# Designing a minibinder against a Helotiales MetE-domain protein

The target is the cobalamin-independent methionine synthase MetE C-terminal/archaeal domain-containing protein from Helotiales.

Target sequence: MASPSIKNVHFVGSICLPDTSTIFRRLGTTFPTQLKRIPDGEPGNRGNFVLWQRSVFYRYPYLVRSLYFSLAKDPGPIPISPEKIQLMPIGYDDAAIDSYATFCRLRYDGIIPMGVKFQVSLPTPINVLHVSIEPAFQEALEPVYTKAFLKAVRHIQEEIPAEDLAIQWDVAVEFAFLEGIVSPPQHWIMALKDSIVNRVLQLADAINPSVELGFHFCYGDLGHQHFTQPKDMSLLVDIANRILSGTRKRRSVNWVHMPVPKDRLDREYFEPLRDLQKNDTELYLGLLHQDDLDGTKIRIRRASEFVEDFGIATECGLGRADAAELESILEIAKEITEE

Starting binder: GVSLKIEENEDDGTIEVTLKYKDDKKVLNFGEDMSEKQRDDLMFIMAMLYIIAEDKVNKLLKENPDASDEEVEEILEEAAKDFEKAEKFLKKRQ

The two are predicted to dock like this:
Amino acid sequence: MASPSIKNVHFVGSICLPDTSTIFRRLGTTFPTQLKRIPDGEPGNRGNFVLWQRSVFYRYPYLVRSLYFSLAKDPGPIPISPEKIQLMPIGYDDAAIDSYATFCRLRYDGIIPMGVKFQVSLPTPINVLHVSIEPAFQEALEPVYTKAFLKAVRHIQEEIPAEDLAIQWDVAVEFAFLEGIVSPPQHWIMALKDSIVNRVLQLADAINPSVELGFHFCYGDLGHQHFTQPKDMSLLVDIANRILSGTRKRRSVNWVHMPVPKDRLDREYFEPLRDLQKNDTELYLGLLHQDDLDGTKIRIRRASEFVEDFGIATECGLGRADAAELESILEIAKEITEE
Amino acid sequence: GVSLKIEENEDDGTIEVTLKYKDDKKVLNFGEDMSEKQRDDLMFIMAMLYIIAEDKVNKLLKENPDASDEEVEEILEEAAKDFEKAEKFLKKRQ
Repeated sequence: MASPSIKNVHFVGSICLPDTSTIFRRLGTTFPTQLKRIPDGEPGNRGNFVLWQRSVFYRYPYLVRSLYFSLAKDPGPIPISPEKIQLMPIGYDDAAIDSYATFCRLRYDGIIPMGVKFQVSLPTPINVLHVSIEPAFQEALEPVYTKAFLKAVRHIQEEIPAEDLAIQWDVAVEFAFLEGIVSPPQHWIMALKDSIVNRVLQLADAINPSVELGFHFCYGDLGHQHFTQPKDMSLLVDIANRILSGTRKRRSVNWVHMPVPKDRLDREYFEPLRDLQKNDTELYLGLLHQDDLDGTKIRIRRASEFVEDFGIATECGLGRADAAELESILEIAKEITEE
Repeated sequence: GVSLKIEENEDDGTIEVTLKYKDDKKVLNFGEDMSEKQRDDLMFIMAMLYIIAEDKVNKLLKENPDASDEEVEEILEEAAKDFEKAEKFLKKRQ
């Protein structure tokens, strides 16, 4: 029986190196033929998107979640009309445009291989709002923040040529809602899957069809701990199929990424992949784990029993990894993708 | 009452957690002997653990409006133990 040949590795976003140039050089030289897209790694404060996005709400500190629980606490309704809110710059557009300049220089220098696209990884708005904004205010603020966010996404696409650009939507807290780790917004509860999928479809519609589009699914990175133990991949596949079906009505989807926990080596976990409506969409599975070449090979074999033609990735970003974890991930990924 | 508050010390970036239960007050300190990056990572993880704990309390009170302050305090104490585990985890890393 022939072992599957894994040709590609995907980096979902953040990488624990000090700057964009260092990140591009490390990835470009380590993977001269294995990358379809290269992210800037979200160095500095961007590696913690929640902390970074707090500045967007600088004018309105009373809307921001205070990390204070009290039985007597009642924030009341939002104390400002949403129509009057003027957010600080979203910042993702300026960051992407700046990183693109570095991408172009390093591609010209031969460090980034030709044909690799510059990847912009973006959180869905609820990922920011859920952690940053007082719960009672999130529903009122969502349309304001989403509008500003999508204006920044338009700016990215106006300034970076479509042939060089790939945009990934990071879908993370949505899976925490679906798995019951935390409660969703109150107005989503009666139709949770629809509420999630419809919002992701709106975000997909914001991406010009000539720009590559991907989705990163994640349960969140809390030190590589899962607060729930999913039975199998069925929820990931169900949500992926809904997003794919809806998006394909208007444009192609270039890739989907799904996480795989380190300790899931069993066939039963991977079996739902059989139902994935992948077609010509690239699939990346988060099969890479620190110091676990053997386990990574087993997870590859298990996945290949149910789906063909996939690449590898980590479960989540690498922004909170240490140097030892990053080095191990890169070494394992290189060994696996070099045949 | 019952309350839990997470605050960052602006002078040195360490993190103070104050738990109050009836007349009792408990203050825990985190982030000592950590780099700025480690403290930022810790603050993020603690914020997520806090949100999970807050949600557990809200569910408890919705399902049982007569739930005791002791039941609420127990959830918050478990969160505080999870903060300690998160700090230990990050301190083991290089």

All structures and binding effects here are model predictions, and experiments might show something different.

## Step 1: I51V, E54A, L61A, K62Q

In the binder's first helix, Ile51 rests against target Arg65 and Val131, and Glu54 forms a salt bridge with Arg65. Leu61 and Lys62 only graze the target. What happens when all four shrink?

Result: The variant scores far below the starting design. Val51 keeps its neighbors and adds target His130, but the salt bridge disappears and contacts with target Leu67 thin out. The lost charge pair is a plausible cause.

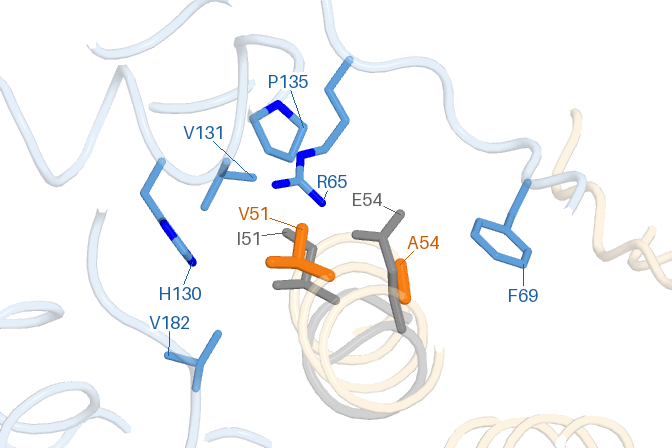
I51V and E54A near target Arg65, His130 and Val131, with old side chains gray, new ones orange and target residues blue. Throughout, dashed lines are the polar contacts of just the one model drawn; the text counts only contacts that most of the models share.

## Step 2: I51F, F89K, R93K, Q94R

Besides Ile51, these swaps reach the binder's far end: Phe89 lies on target Gly223, Arg93 touches Asp322 and pairs with Glu325, and Gln94 brushes Asp322. How does the interface respond?

Result: It scores about level with the start. Phe51 adds target Leu67, while the other three make only glancing contact. Either the terminal contacts matter little or gains elsewhere offset their loss.

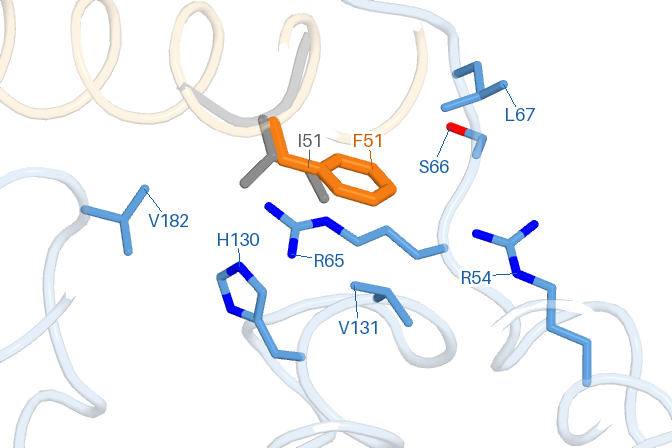
I51F beside target Arg65, Leu67 and Val131.

## Step 3: K5R, I6V, M48Q

On the binder's first strand, Lys5 touches target Tyr68 and Ile6 pairs its backbone with Leu67. In the first helix, Met48 meets target Val131 and Leu222. What do these swaps change?

Result: The score stays about the same. Arg5 and Val6 preserve the strand contacts, as similar side chains often do. Gln48 keeps only Leu222, a loss that seems tolerable.

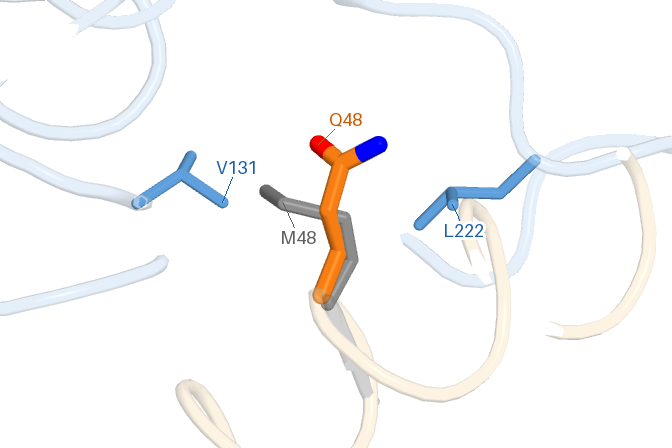
M48Q with target Val131 and Leu222.

## Step 4: L4I, I6H, I52M

Binder Leu4 and Ile6 make backbone hydrogen bonds to target Phe69 and Leu67. Ile52 sits against target Ile181, Val182 and Phe227. How do different shapes fare here?

Result: This version scores below the start. The backbone bonds survive, but Met52 loses Ile181, and the binder's second helix loses its contacts with Phe69. Looser hydrophobic packing may be responsible.

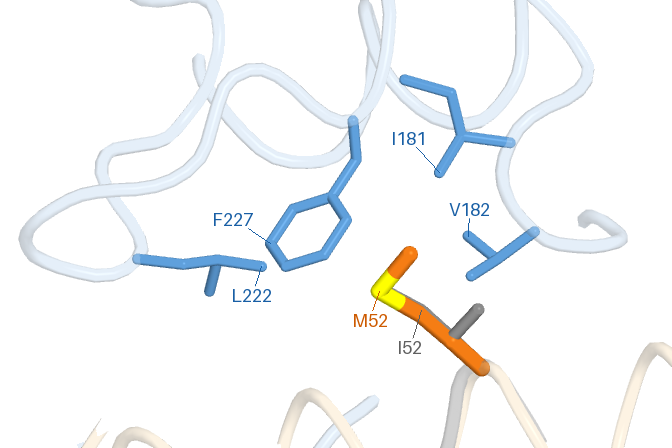
I52M among target Ile181, Val182 and Phe227.

## Step 5: D40T, D41N, L49V, L76Y

Binder Asp40 skims target Asn48 and Leu51, Asp41 lies against Arg320, Leu49 against Phe227, and Leu76, in the second helix, against Phe69. What follows from replacing them?

Result: The design scores below the start. Asn41 and Tyr76 keep their partners, but the shorter Val49 no longer reaches Phe227. That gap could explain the drop, as could removing a negative charge beside Arg320.

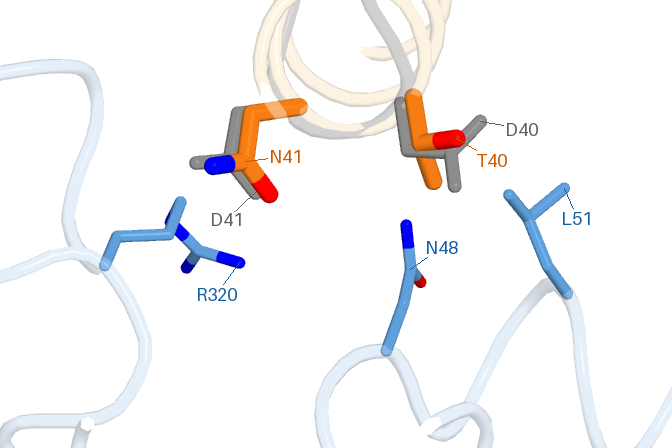
D40T and D41N near target Asn48, Leu51 and Arg320.

## Step 6: K5R, Q38R, L76F

Binder Lys5 touches target Tyr68 and Leu76 touches Phe69, while Gln38, in the first helix, has no stable partner. What do two arginines and a ring do?

Result: The variant scores above the start and becomes the working design, carrying all three swaps forward. Arg5 and Phe76 keep the old partners. Arg38 hydrogen-bonds to the backbone of target Arg320 and Ala321. Its long side chain can donate to loop carbonyls, making it the likeliest contributor.

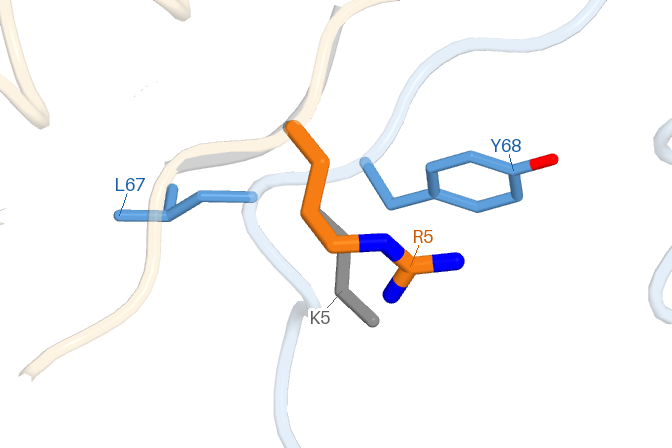
K5R beside target Leu67 and Tyr68.

## Step 7: I45T, E54Y, R93S

Binder Ile45 contacts target Leu222, while Glu54 and Arg93 form salt bridges with target Arg65 and Glu325. What happens with a hydroxyl-bearing residue at each position?

Result: It scores below the working design. Thr45 still touches Leu222, Tyr54 lies on target Phe69 and Ser93 stays by Asp322. Both salt bridges are gone, and the new packing apparently cannot compensate.

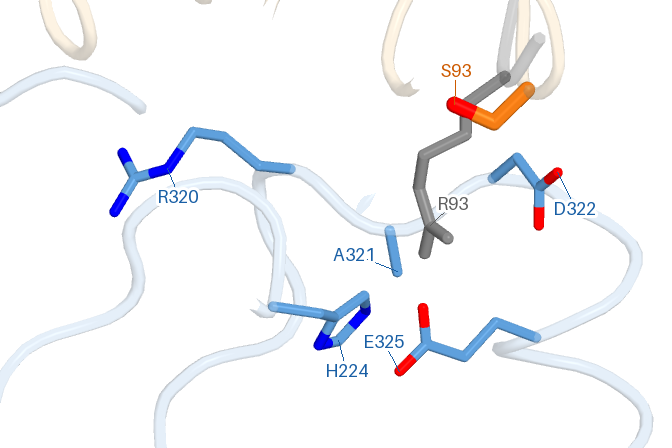
R93S near target Asp322 and Glu325.

## Step 8: R38Q, E54Q, F76W

Binder Arg38 holds the backbone of target Arg320 and Ala321, Glu54 pairs with Arg65, and Phe76 meets Phe69. How do two amides and a larger ring compare?

Result: They score below the working design. Trp76 retains Phe69, but Gln38 lets go of the loop, and Gln54 offers Arg65 only a neutral hydrogen bond. Either change could weaken predicted binding.

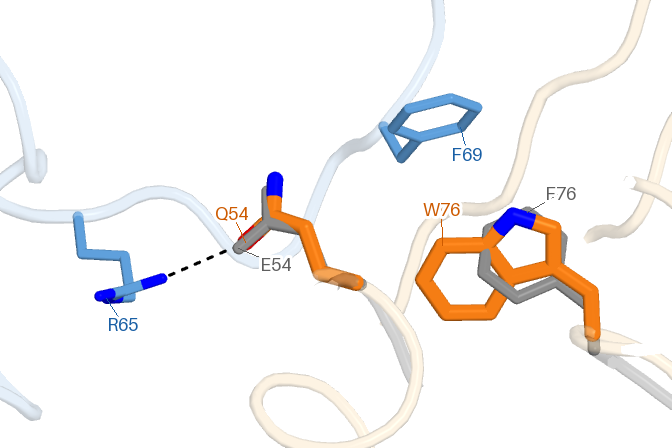
E54Q and F76W with target Arg65 and Phe69.

## Step 9: L4P, R5D, E54M, K85E

Binder Leu4 bonds to the backbone of target Phe69, Arg5 touches Tyr68, Glu54 pairs with Arg65, and Lys85 brushes Gln225. Where does this combination land?

Result: It scores far below the working design, and no reliable binding arrangement is predicted. Any explanation therefore rests on chemistry: proline lacks the backbone NH used in strand pairing, and methionine cannot form a salt bridge.

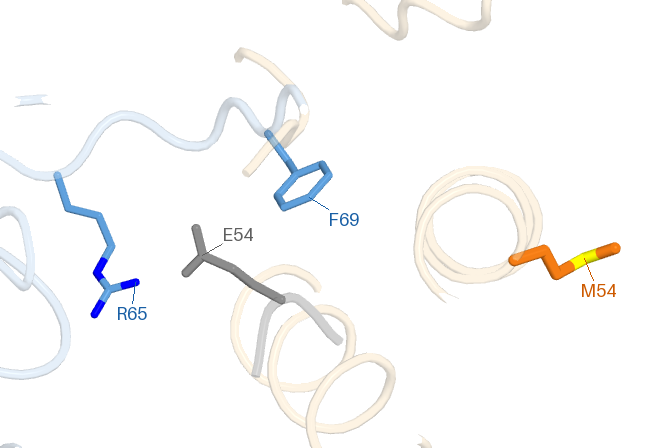
E54M near target Arg65 and Phe69, with the variant overlaid on the earlier design's pose.

## Step 10: L4F, D41E, I51K

Binder Leu4 pairs with target Phe69, Asp41 touches Arg320, and Ile51 rests against Arg65 and Val131. What do three longer side chains bring?

Result: The variant scores far below the working design. Phe4 and Glu41 keep their partners. Lys51, however, puts a positive charge close to Arg65 in a partly hydrophobic site, so repulsion is the leading suspect.

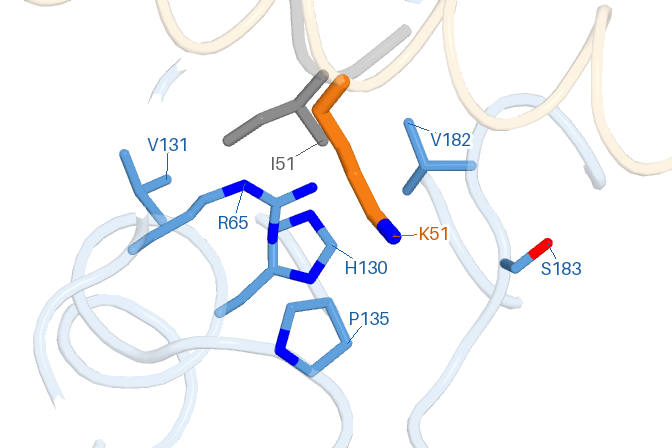
I51K near target Arg65, His130 and Val182.

## Step 11: D40N, F76L, K85S

In the working design, Asp40 touches target Leu51 and bonds through its backbone to Asn48. Binder Phe76 meets target Phe69, and Lys85 skims Gln225. What difference do these swaps make?

Result: Hardly any, as the two designs score alike. Asn40 and Leu76 preserve their contacts, while Ser85 has none. This suggests the ring at 76 contributed little in step 6.

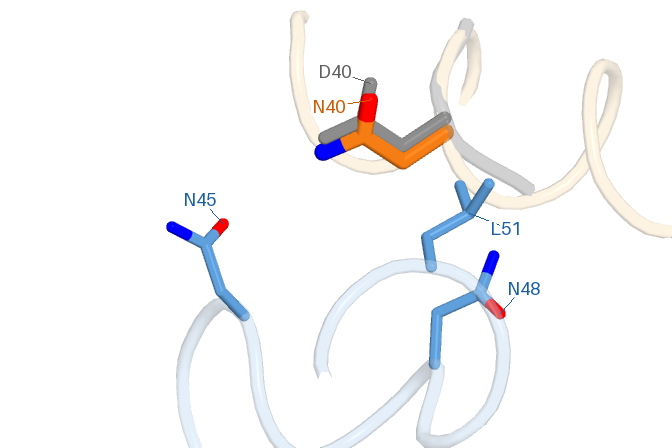
D40N beside target Asn48 and Leu51.

## Step 12: R5K, R38Y, R93K

These three binder arginines contact, respectively, target Tyr68, the backbone of Arg320 and Ala321, and the Asp322 and Glu325 side chains. What happens on exchanging them?

Result: The design scores below the working one. Lys5 keeps Tyr68 and Lys93 keeps the salt bridge, but Tyr38 merely grazes Asp322. The missing backbone bonds again point to Arg38, although binder Leu49 also loses target Phe227.

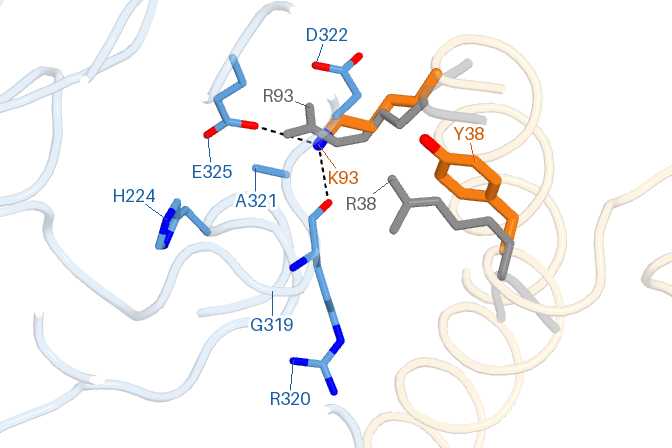
R93K and R38Y near target Arg320, Ala321, Asp322 and Glu325.

## Step 13: L4K, D40R, L49V, K85R

Binder Leu4 and Asp40 bond through their backbones to target Phe69 and Asn48. Leu49 touches target Phe227, and Lys85 brushes Gln225. How does this more positively charged set fare?

Result: It scores below the working design. Both backbone bonds persist, but Val49 scarcely reaches Phe227, echoing step 5, and binder Arg38 loses its bond to target Arg320. Either loss may contribute.

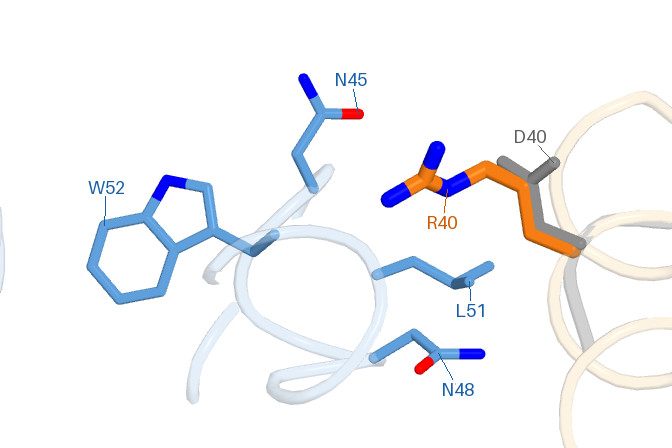
D40R near target Asn48 and Leu51.

## Step 14: S3T, L4F, I6V, V72I

Along the binder's first strand, Ser3 touches target Ser70, while Leu4 and Ile6 pair with Phe69 and Leu67. Val72, in the second helix, grazes Phe69. What does this reshaping do?

Result: The variant scores above the working design and replaces it, with all four swaps kept. Thr3 adds target Tyr68, and the others retain their contacts. Threonine and valine suit strands and may steady this one, but the contacts explain little of the gain.

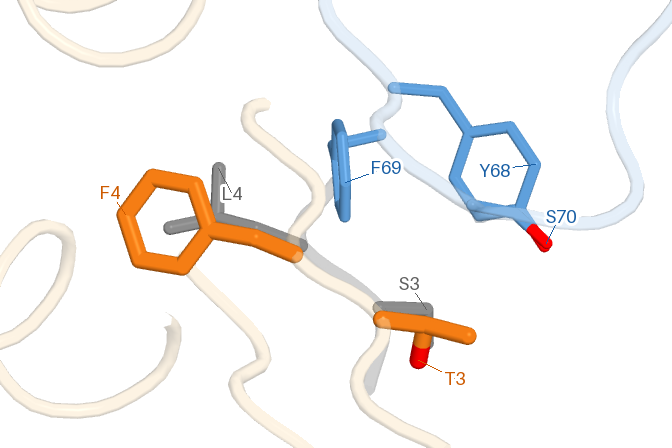
S3T and L4F along target Tyr68, Phe69 and Ser70.

## Step 15: A47S, E54G, R93Y

Binder Ala47 sits against target Leu67, and Glu54 pairs with Arg65. Arg93 engages target Asp322, Glu325 and now the Arg320 backbone. What comes of changing all three?

Result: It scores far below the working design, with no dependable placement on the target. Neither salt bridge can form, and glycine may destabilize the helix, though these effects cannot be separated.

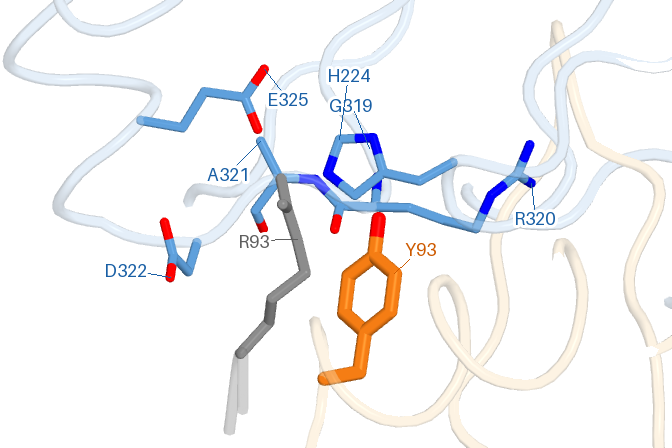
R93Y near target Arg320, Asp322 and Glu325, with the variant overlaid on the earlier design's pose.

## What this target wants from a binder

The best design comes from step 14. It carries S3T, L4F, K5R, I6V, Q38R, V72I and L76F, scores above the start and has a confidently predicted interface.

Final binder: GVTFRVEENEDDGTIEVTLKYKDDKKVLNFGEDMSEKRRDDLMFIMAMLYIIAEDKVNKLLKENPDASDEEIEEIFEEAAKDFEKAEKFLKKRQ

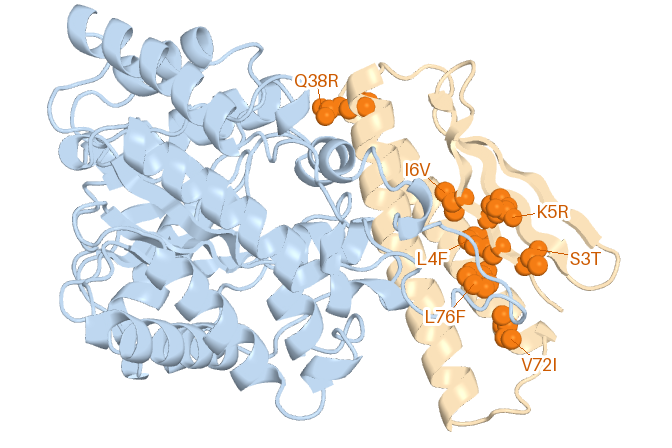
The final complex, with the target pale blue, the binder pale orange and side chains that differ from the start as orange spheres.

Because the swaps come in groups, these preferences are inferences. The predictions favor a binder strand at positions 3 to 6 whose backbone pairs with target Leu67 and Phe69. Beside it, the first helix supplies hydrophobic side chains: Phe44, Ile45, Leu49, Ile52 and Tyr50, which also bonds to the backbone of target Tyr68 and Phe69. Binder position 51 appears to suit a large nonpolar residue, and position 76 accepts leucine or phenylalanine.

Among polar contacts, the predictions favor glutamate at binder position 54, facing target Arg65, and arginine at 38, reaching the backbone of target Arg320 and Ala321. Every variant that gives up either scores lower. Binder Asp55 bonds to target Ser183 but is never varied, and the evidence for Arg93 is mixed.

The predictions argue against proline in the pairing strand, a positive charge at binder position 51, a shorter side chain at 49, and any loss of the negative charge at 54.